The target is a YcfA family protein from the Parcubacteria group, or possibly one domain of it. The site is a patch of beta strands and an adjoining loop, with several exposed hydrophobic side chains, and the binder is a nanobody.

The target sequence is: MHSKLHSITARKLEKALLKDGFFVAHQRGSHKMFVKNNCVVILPMHDPSDSFRRKTLKNILDQASWTEEYLIDLIK

The starting nanobody is: QVQLVESGGGVVQAGGSLRLSCAASGSTDNIVRMAWYRQAPGNVRRLVAAINTVDGIPNYEDSVRGRFTISRDNAENTVSLQMNSLKPEDTAIYYCNVILLNLRRYRVSDSWGQGTQVTVSS

A model of the two together, with the target as the first chain:
Amino acid sequence: MHSKLHSITARKLEKALLKDGFFVAHQRGSHKMFVKNNCVVILPMHDPSDSFRRKTLKNILDQASWTEEYLIDLIK
Amino acid sequence: QVQLVESGGGVVQAGGSLRLSCAASGSTDNIVRMAWYRQAPGNVRRLVAAINTVDGIPNYEDSVRGRFTISRDNAENTVSLQMNSLKPEDTAIYYCNVILLNLRRYRVSDSWGQGTQVTVSS
């Protein structure tokens, strides 16, 4: 399961956020802020080779209130 | 803090038109979305139309698309809802809503108007 999220790109995460009803509320440089209800998700868009893959993905899932399974279904 | 003042509700015949207006005052710099919701008797409050302040792109619930137009006056932080071809099923309390983004805390909050009644009679 988490193997499908191995090396997930910021572009795919952005598409998933938009599909789940988030909107872009603000952009500062290479960071986009997505909002849905009370949730704010901050997506760094400039460094896809960073170690943010696992730890950063966990933070994004927590911010969005997503499980890994929910994200996998969004990106299918 | 943001205060919302709604106007334009009333009673109108089916096929008629109304224009709702909502003026935001106070700490309005961080408003990122302005919207209209409605709540019919016995139902939950539902989104009717919204407009994002970043790009100005409107978005509509399917049942009002083509009949309602949301617009924003940037100079006065006012959002309006032009409602044309009104139907009895549009009868509801209409609420203005804004979303604020706190850039220092990365938190959102919202404010609601008190609601304005729209009644569409046959």

All structures and binding effects described here are computed, and none has been measured.

In the starting model, the target's F23 is surrounded by the binder's V32 and R33 from CDR1, N52 from CDR2 and I99 from CDR3. Binder residues V32 and V54 touch the target's A25. Further along CDR3, L101, L103 and Y106 gather around the target's M33, while V108 rests against the target's V35 and N38. Each variant is built on and compared with the template, meaning the best design so far.

What does L101I+Y106F+V108I do? It is predicted to impair binding. In the template, these CDR3 residues cover the target's M33, I42, V35 and N38, but the variant cannot be placed reliably. The swaps move a branch point, remove a hydroxyl and add a carbon, so even conservative changes can matter, although the responsible one cannot be singled out. The starting design remains the template.

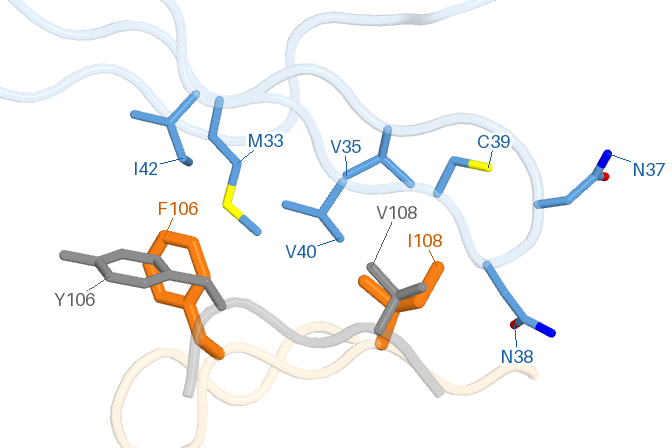
V108I and Y106F near target M33, V35, N38 and I42, with old side chains gray, new ones orange and target residues blue. Throughout, dashed lines are the polar contacts of just the one model drawn; the description keeps to bonds found in a majority of the models.

How does V108W fare on its own? The swap is computed to be unfavorable and is dropped. Valine lies against the target's V35 and N38, where a strand runs into the loop, whereas tryptophan yields no dependable pose. Its double ring may be too large for that spot.

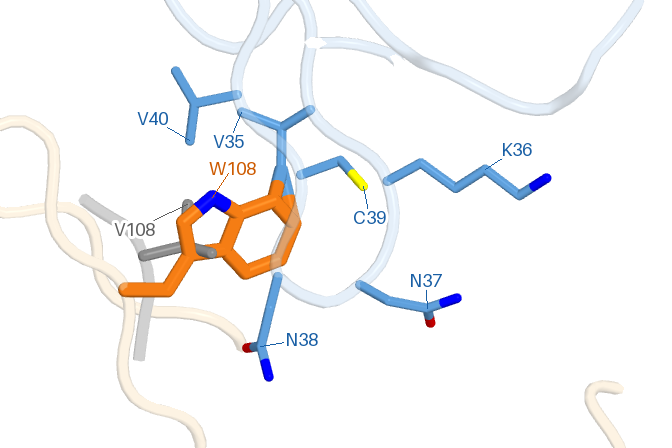
V108W beside target V35, N37, N38 and V40.

What about L101S? This variant is expected to be a weaker binder, so leucine stays. The leucine touches the target's M33, and with serine the binding arrangement becomes uncertain. A short, polar side chain is probably a poor substitute for leucine as a partner to nonpolar methionine.

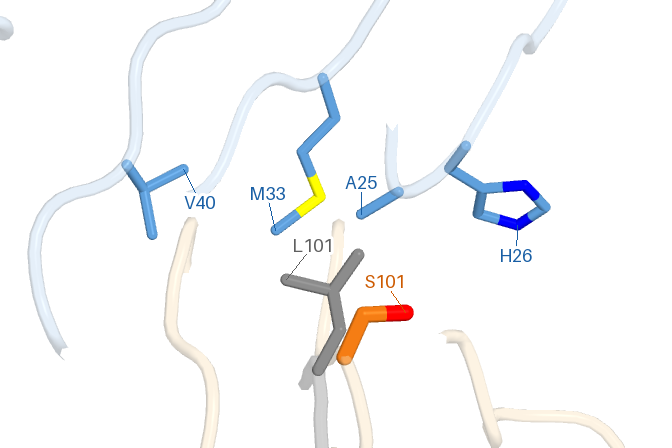
L101S with target A25, H26, M33 and V40.

What happens with I99R+L101S+Y106L? Binding is predicted to diminish sharply, and the template is unchanged. The binder's I99 originally meets the target's F23, and L101 and Y106 share the target's M33; the variant has no trustworthy pose. Since the loss exceeds that of L101S alone, the other swaps appear to add to it, perhaps through arginine's length and charge in a nonpolar setting.

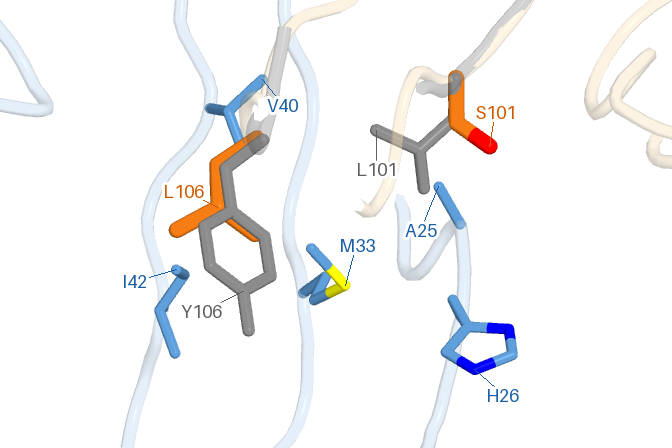
Y106L and L101S laid onto the template's pose, near target M33, V40 and I42.

How does the interface respond to N52F+L101I? The modelled interface deteriorates, and neither swap is kept. In the template, N52 touches the target's F23 and L101 the target's M33. Phenylalanine could in principle pair with the F23 ring, but no reliable structure emerges to show it. L101I has now appeared in two unfavorable variants, though never alone.

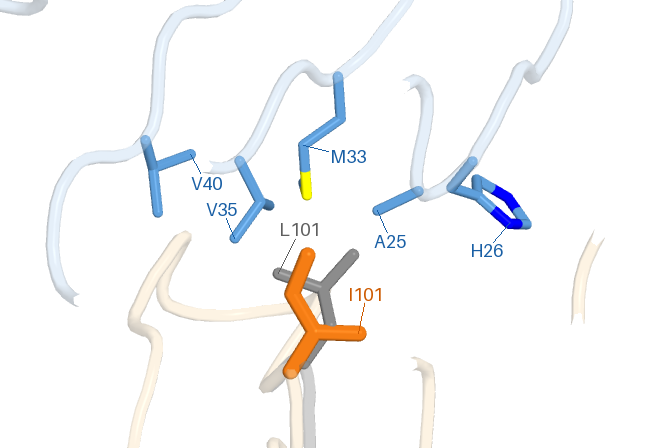
L101I among target A25, H26, M33 and V40.

What comes of N30G+Y106A? The pair is predicted to improve binding and becomes the new template. Binder position 30, in CDR1, has no lasting contact with the target before or after. At 106, tyrosine leans on the target's M33 and I42, while alanine only grazes M33, V40 and I42. The contacts do not explain the gain. Glycine may let CDR1 relax, or losing the ring may help CDR3 settle, but neither swap can be credited separately.

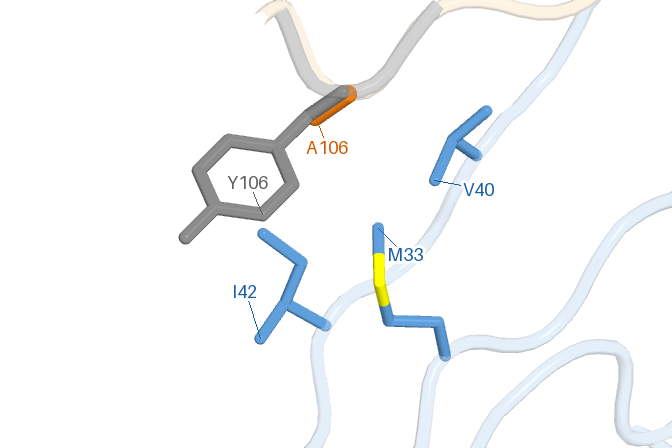
Y106A facing target M33, V40 and I42.

Where does V32P+I99W lead? It is computed to be strongly unfavorable and is set aside. Both original residues touch the target's F23, with V32 also reaching the target's A25, and the variant finds no convincing position. Proline constrains the backbone and tryptophan adds much bulk, so either might disturb the fit around the target's ring.

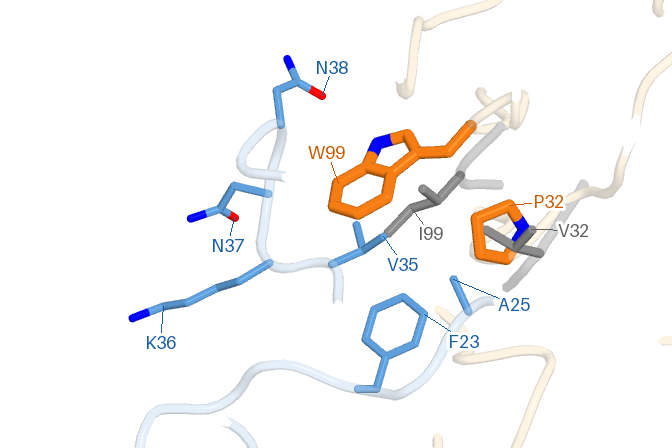
I99W and V32P around target F23, A25 and V35.

What is the effect of V32Y+L103I+A106P? The variant is expected to be a much weaker binder, and the template holds. Before the swaps, V32 meets the target's F23 and A25, L103 meets its H26 and M33, and A106 skims the surface. The new contacts cannot be read with confidence. Crowding by tyrosine or a proline bend in CDR3 are both plausible causes.

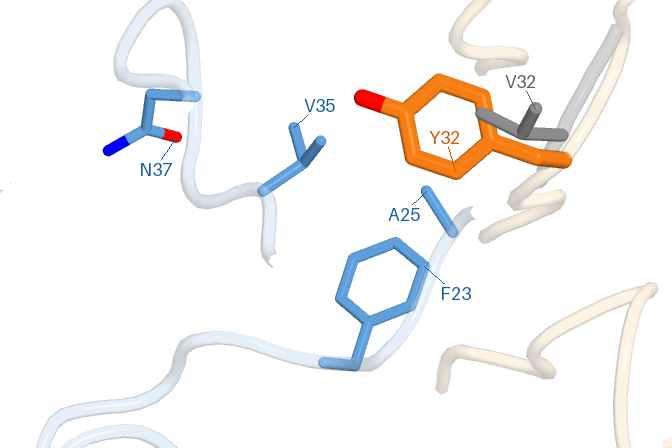
V32Y next to target F23, A25, V35 and N37.

How does N52S+L103P+R107G compare? It is predicted to impair binding severely and is discarded. The template sets N52 on the target's F23 and L103 on its H26 and M33, with R107 brushing its V40. The variant's placement is unresolved. Introducing both a rigid proline and a flexible glycine may reshape CDR3, though the serine could also contribute.

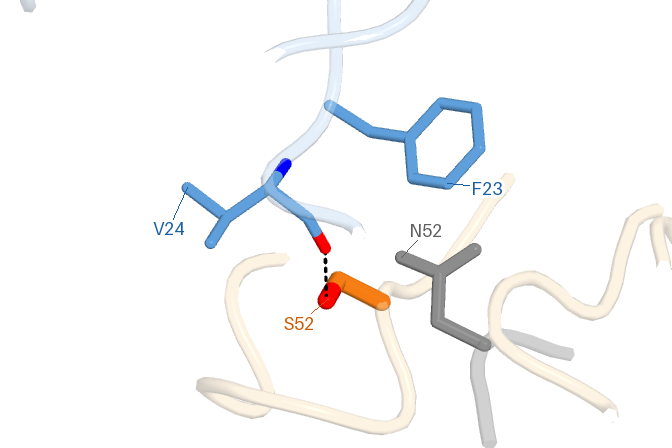
N52S beside target F23 and V24.

What follows from R33T+L103G+A106D? The modelled interface deteriorates greatly, so nothing carries forward. The swaps remove the side chains that meet the target's F23 from position 33 and its H26 and M33 from position 103, and no clear pose remains. Aspartate also brings a charge to where alanine skims the target's nonpolar M33, V40 and I42. Any of these could be costly.

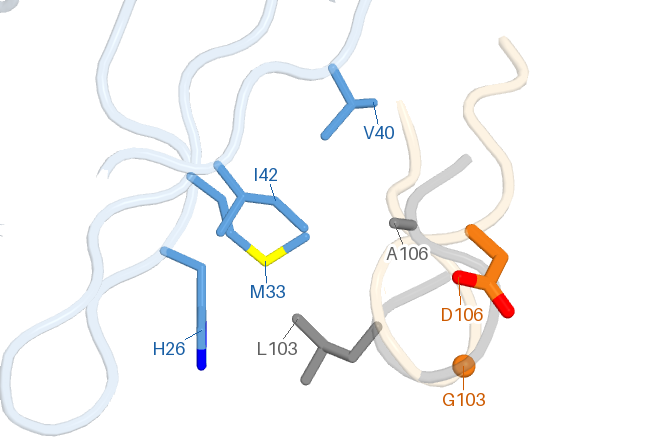
A106D and L103G laid onto the template's pose, with target H26, M33, V40 and I42.

And R33L alone? It is predicted to diminish binding greatly, and arginine is retained. The arginine lies against the target's F23, while the leucine variant cannot be positioned with any certainty. Arginine can offer an aromatic ring both a long flank and a positive charge, and leucine may lack the necessary reach or charge. A hydrophobic target residue does not always call for a hydrophobic partner.

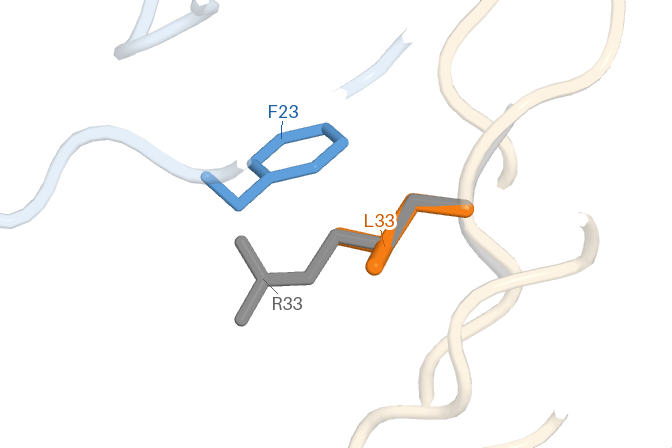
R33L laid onto the template's pose beside target F23.

What does R33K+A106I+R107Y change? Predicted binding is about the same, and the template stays. Lysine keeps the contact with the target's F23, consistent with a preference for a long, positive side chain. Isoleucine settles against the target's M33 and V40, while tyrosine loses arginine's faint touch on V40.

Elsewhere, the binder's N52 trades the target's F23 for a hydrogen bond to the backbone of its V24. The binder's L101 gains the target's A25, and V108 loses the target's N38 and V40. These gains and losses may simply cancel.

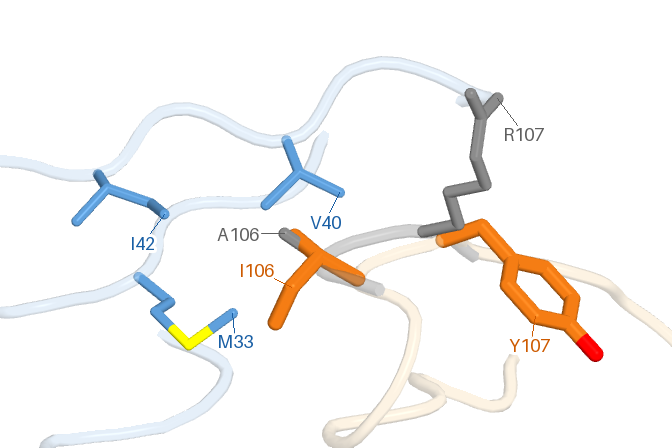
A106I and R107Y near target M33, V40 and I42.

How is L101Y received? The swap is computed to be highly unfavorable and is not adopted. Leucine's contact with the target's M33 gives way to an ill-defined complex. Taken with L101S, this suggests that the position suits a medium-sized nonpolar side chain, with tyrosine probably too bulky.

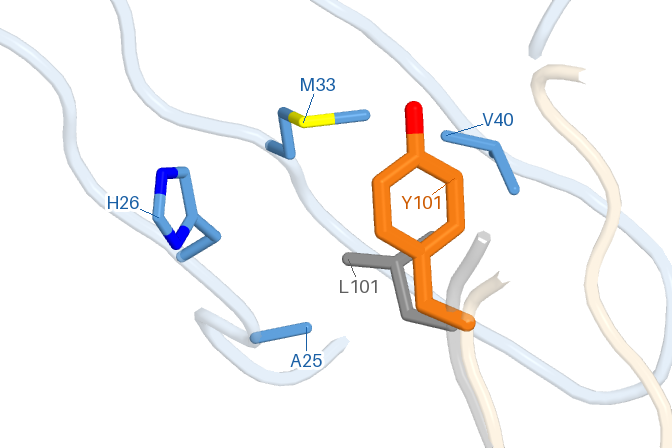
L101Y laid onto the template's pose, among target A25, H26, M33 and V40.

What does V54L bring? It is predicted to boost binding and joins the template. At this CDR2 position, valine touches the target's A25, whereas leucine reaches V24 and H26 on either side of it. The extra carbon plausibly lets the side chain lie along more of the strand while staying nonpolar.

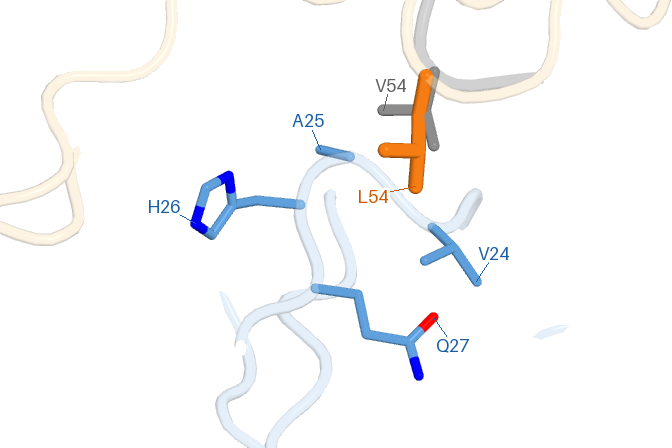
V54L along target V24, A25, H26 and Q27.

What results from L54F+A106G? This variant is expected to be a weaker binder, so L54 and A106 remain. Phenylalanine keeps the target's V24 and H26 and adds its Q27. Glycine still grazes the target's V40 but gives up alanine's light contact with M33 and I42. The ring may fit less well despite its reach, or glycine may loosen CDR3.

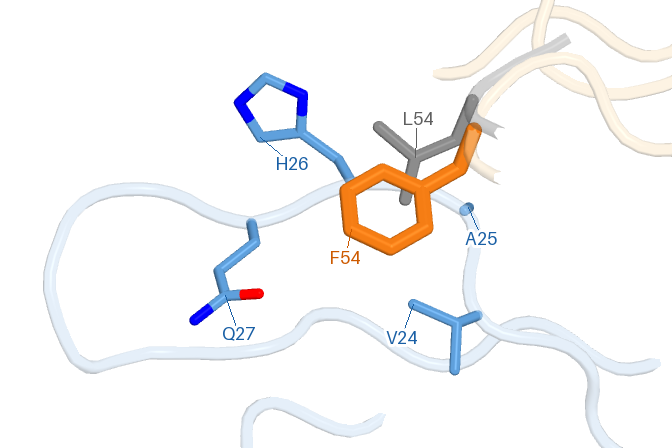
L54F against target V24, A25, H26 and Q27.

How does N52Q+L54D+L101G turn out? It is predicted to impair binding heavily, leaving the template as it is. The original residues touch the target at F23, at V24 and H26, and at M33 and V40, respectively, and the variant has no credible pose. Replacing one leucine with a charge and another with glycine probably removes useful nonpolar packing from both CDR2 and CDR3.

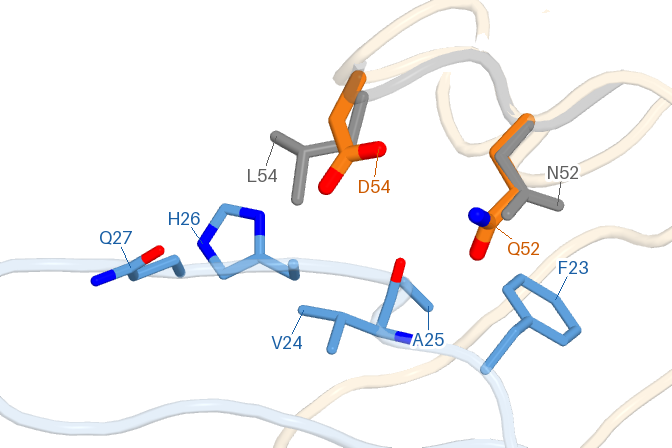
L54D and N52Q laid onto the template's pose, along target F23 to Q27.

What about L101E+L103F? The modelled interface deteriorates markedly, and both swaps are dropped. Glutamate keeps the target's M33, loses its V40, and both touches and hydrogen-bonds to its H26. Phenylalanine retains the target's H26 and M33 and adds R28. New contacts need not improve a prediction: taking glutamate out of water may cost more than its hydrogen bond returns, and the ring may be too large.

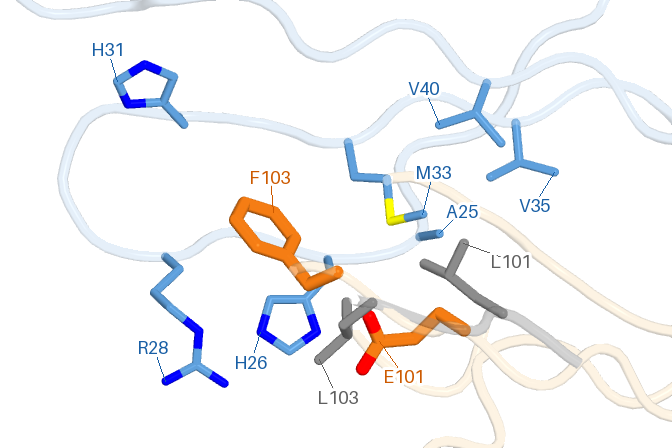
L103F and L101E near target H26, R28, M33 and V40.

What happens with N52A+I99T+L103V? The combination is computed to be favorable and becomes the template. Alanine keeps the contact with the target's F23, and valine keeps those with its H26 and M33. Threonine gives up isoleucine's contact with F23 and has no steady partner, while the binder's V108 loses the target's V40. The contacts alone do not account for the improvement. All three side chains shrink, which might let the surfaces fit with less strain, but their separate effects are unknown.

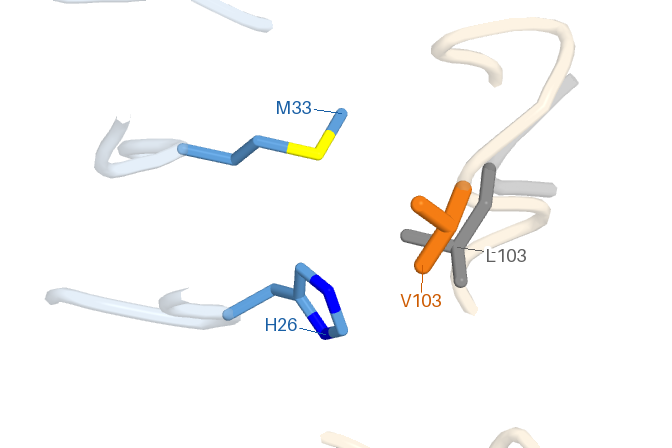
L103V beside target H26 and M33.

How does V103N fare? It is predicted to diminish binding steeply, so valine stays. Valine touches the target's H26 and M33; asparagine keeps H26 and forms a hydrogen bond to it, but loses M33. This single swap suggests that nonpolar contact with the methionine is worth more here than a polar bond to the histidine.

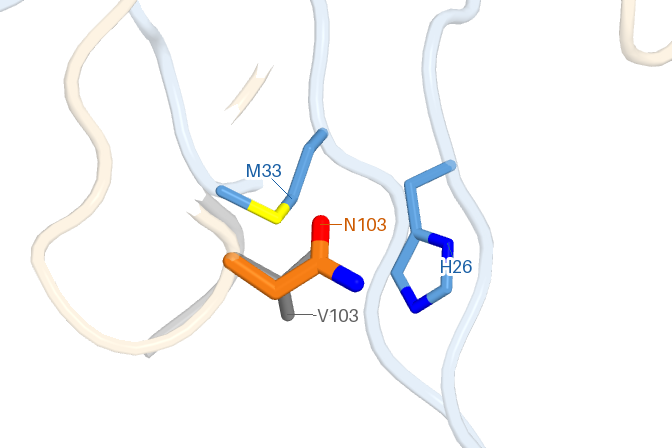
V103N with target H26 and M33.

The best design overall carries N30G+N52A+V54L+I99T+L103V+Y106A. It is expected to be a much stronger binder than the starting nanobody, and its interface is modelled with moderate confidence.

Its sequence is: QVQLVESGGGVVQAGGSLRLSCAASGSTDGIVRMAWYRQAPGNVRRLVAAIATLDGIPNYEDSVRGRFTISRDNAENTVSLQMNSLKPEDTAIYYCNVTLLNVRRARVSDSWGQGTQVTVSS

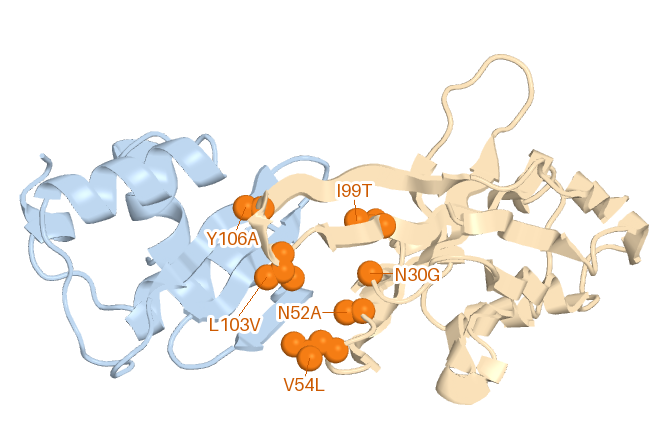
The whole final complex, with the target pale blue, the binder pale orange and side chains that differ from the start as orange spheres.

For this target, the predictions favor a mostly nonpolar surface of small and medium side chains arranged around the target's F23 and M33. The binder's V32, R33 and A52 surround F23, with position 33 apparently needing a long, positive side chain: arginine, or perhaps lysine. Leucine at binder position 54 covers the target's V24, A25 and H26. Leucine at 101 and a compact nonpolar residue such as valine at 103 meet the target's M33, while valine at 108 suits its V35 and N38. The binder's G30, T99 and A106 make little or no contact, and each is favored only as part of a combination.

The predictions argue against large aromatic rings at binder positions 101 and 108, leucine at 33, and polar replacements at 101 or 103, even those that hydrogen-bond to the target's H26. Variants that put proline, glycine or an acidic residue at a contacting position also fare poorly, although those swaps always come with others. Overall, the models favor preserving the fit around the target's F23 and M33 over adding bulk or hydrogen bonds.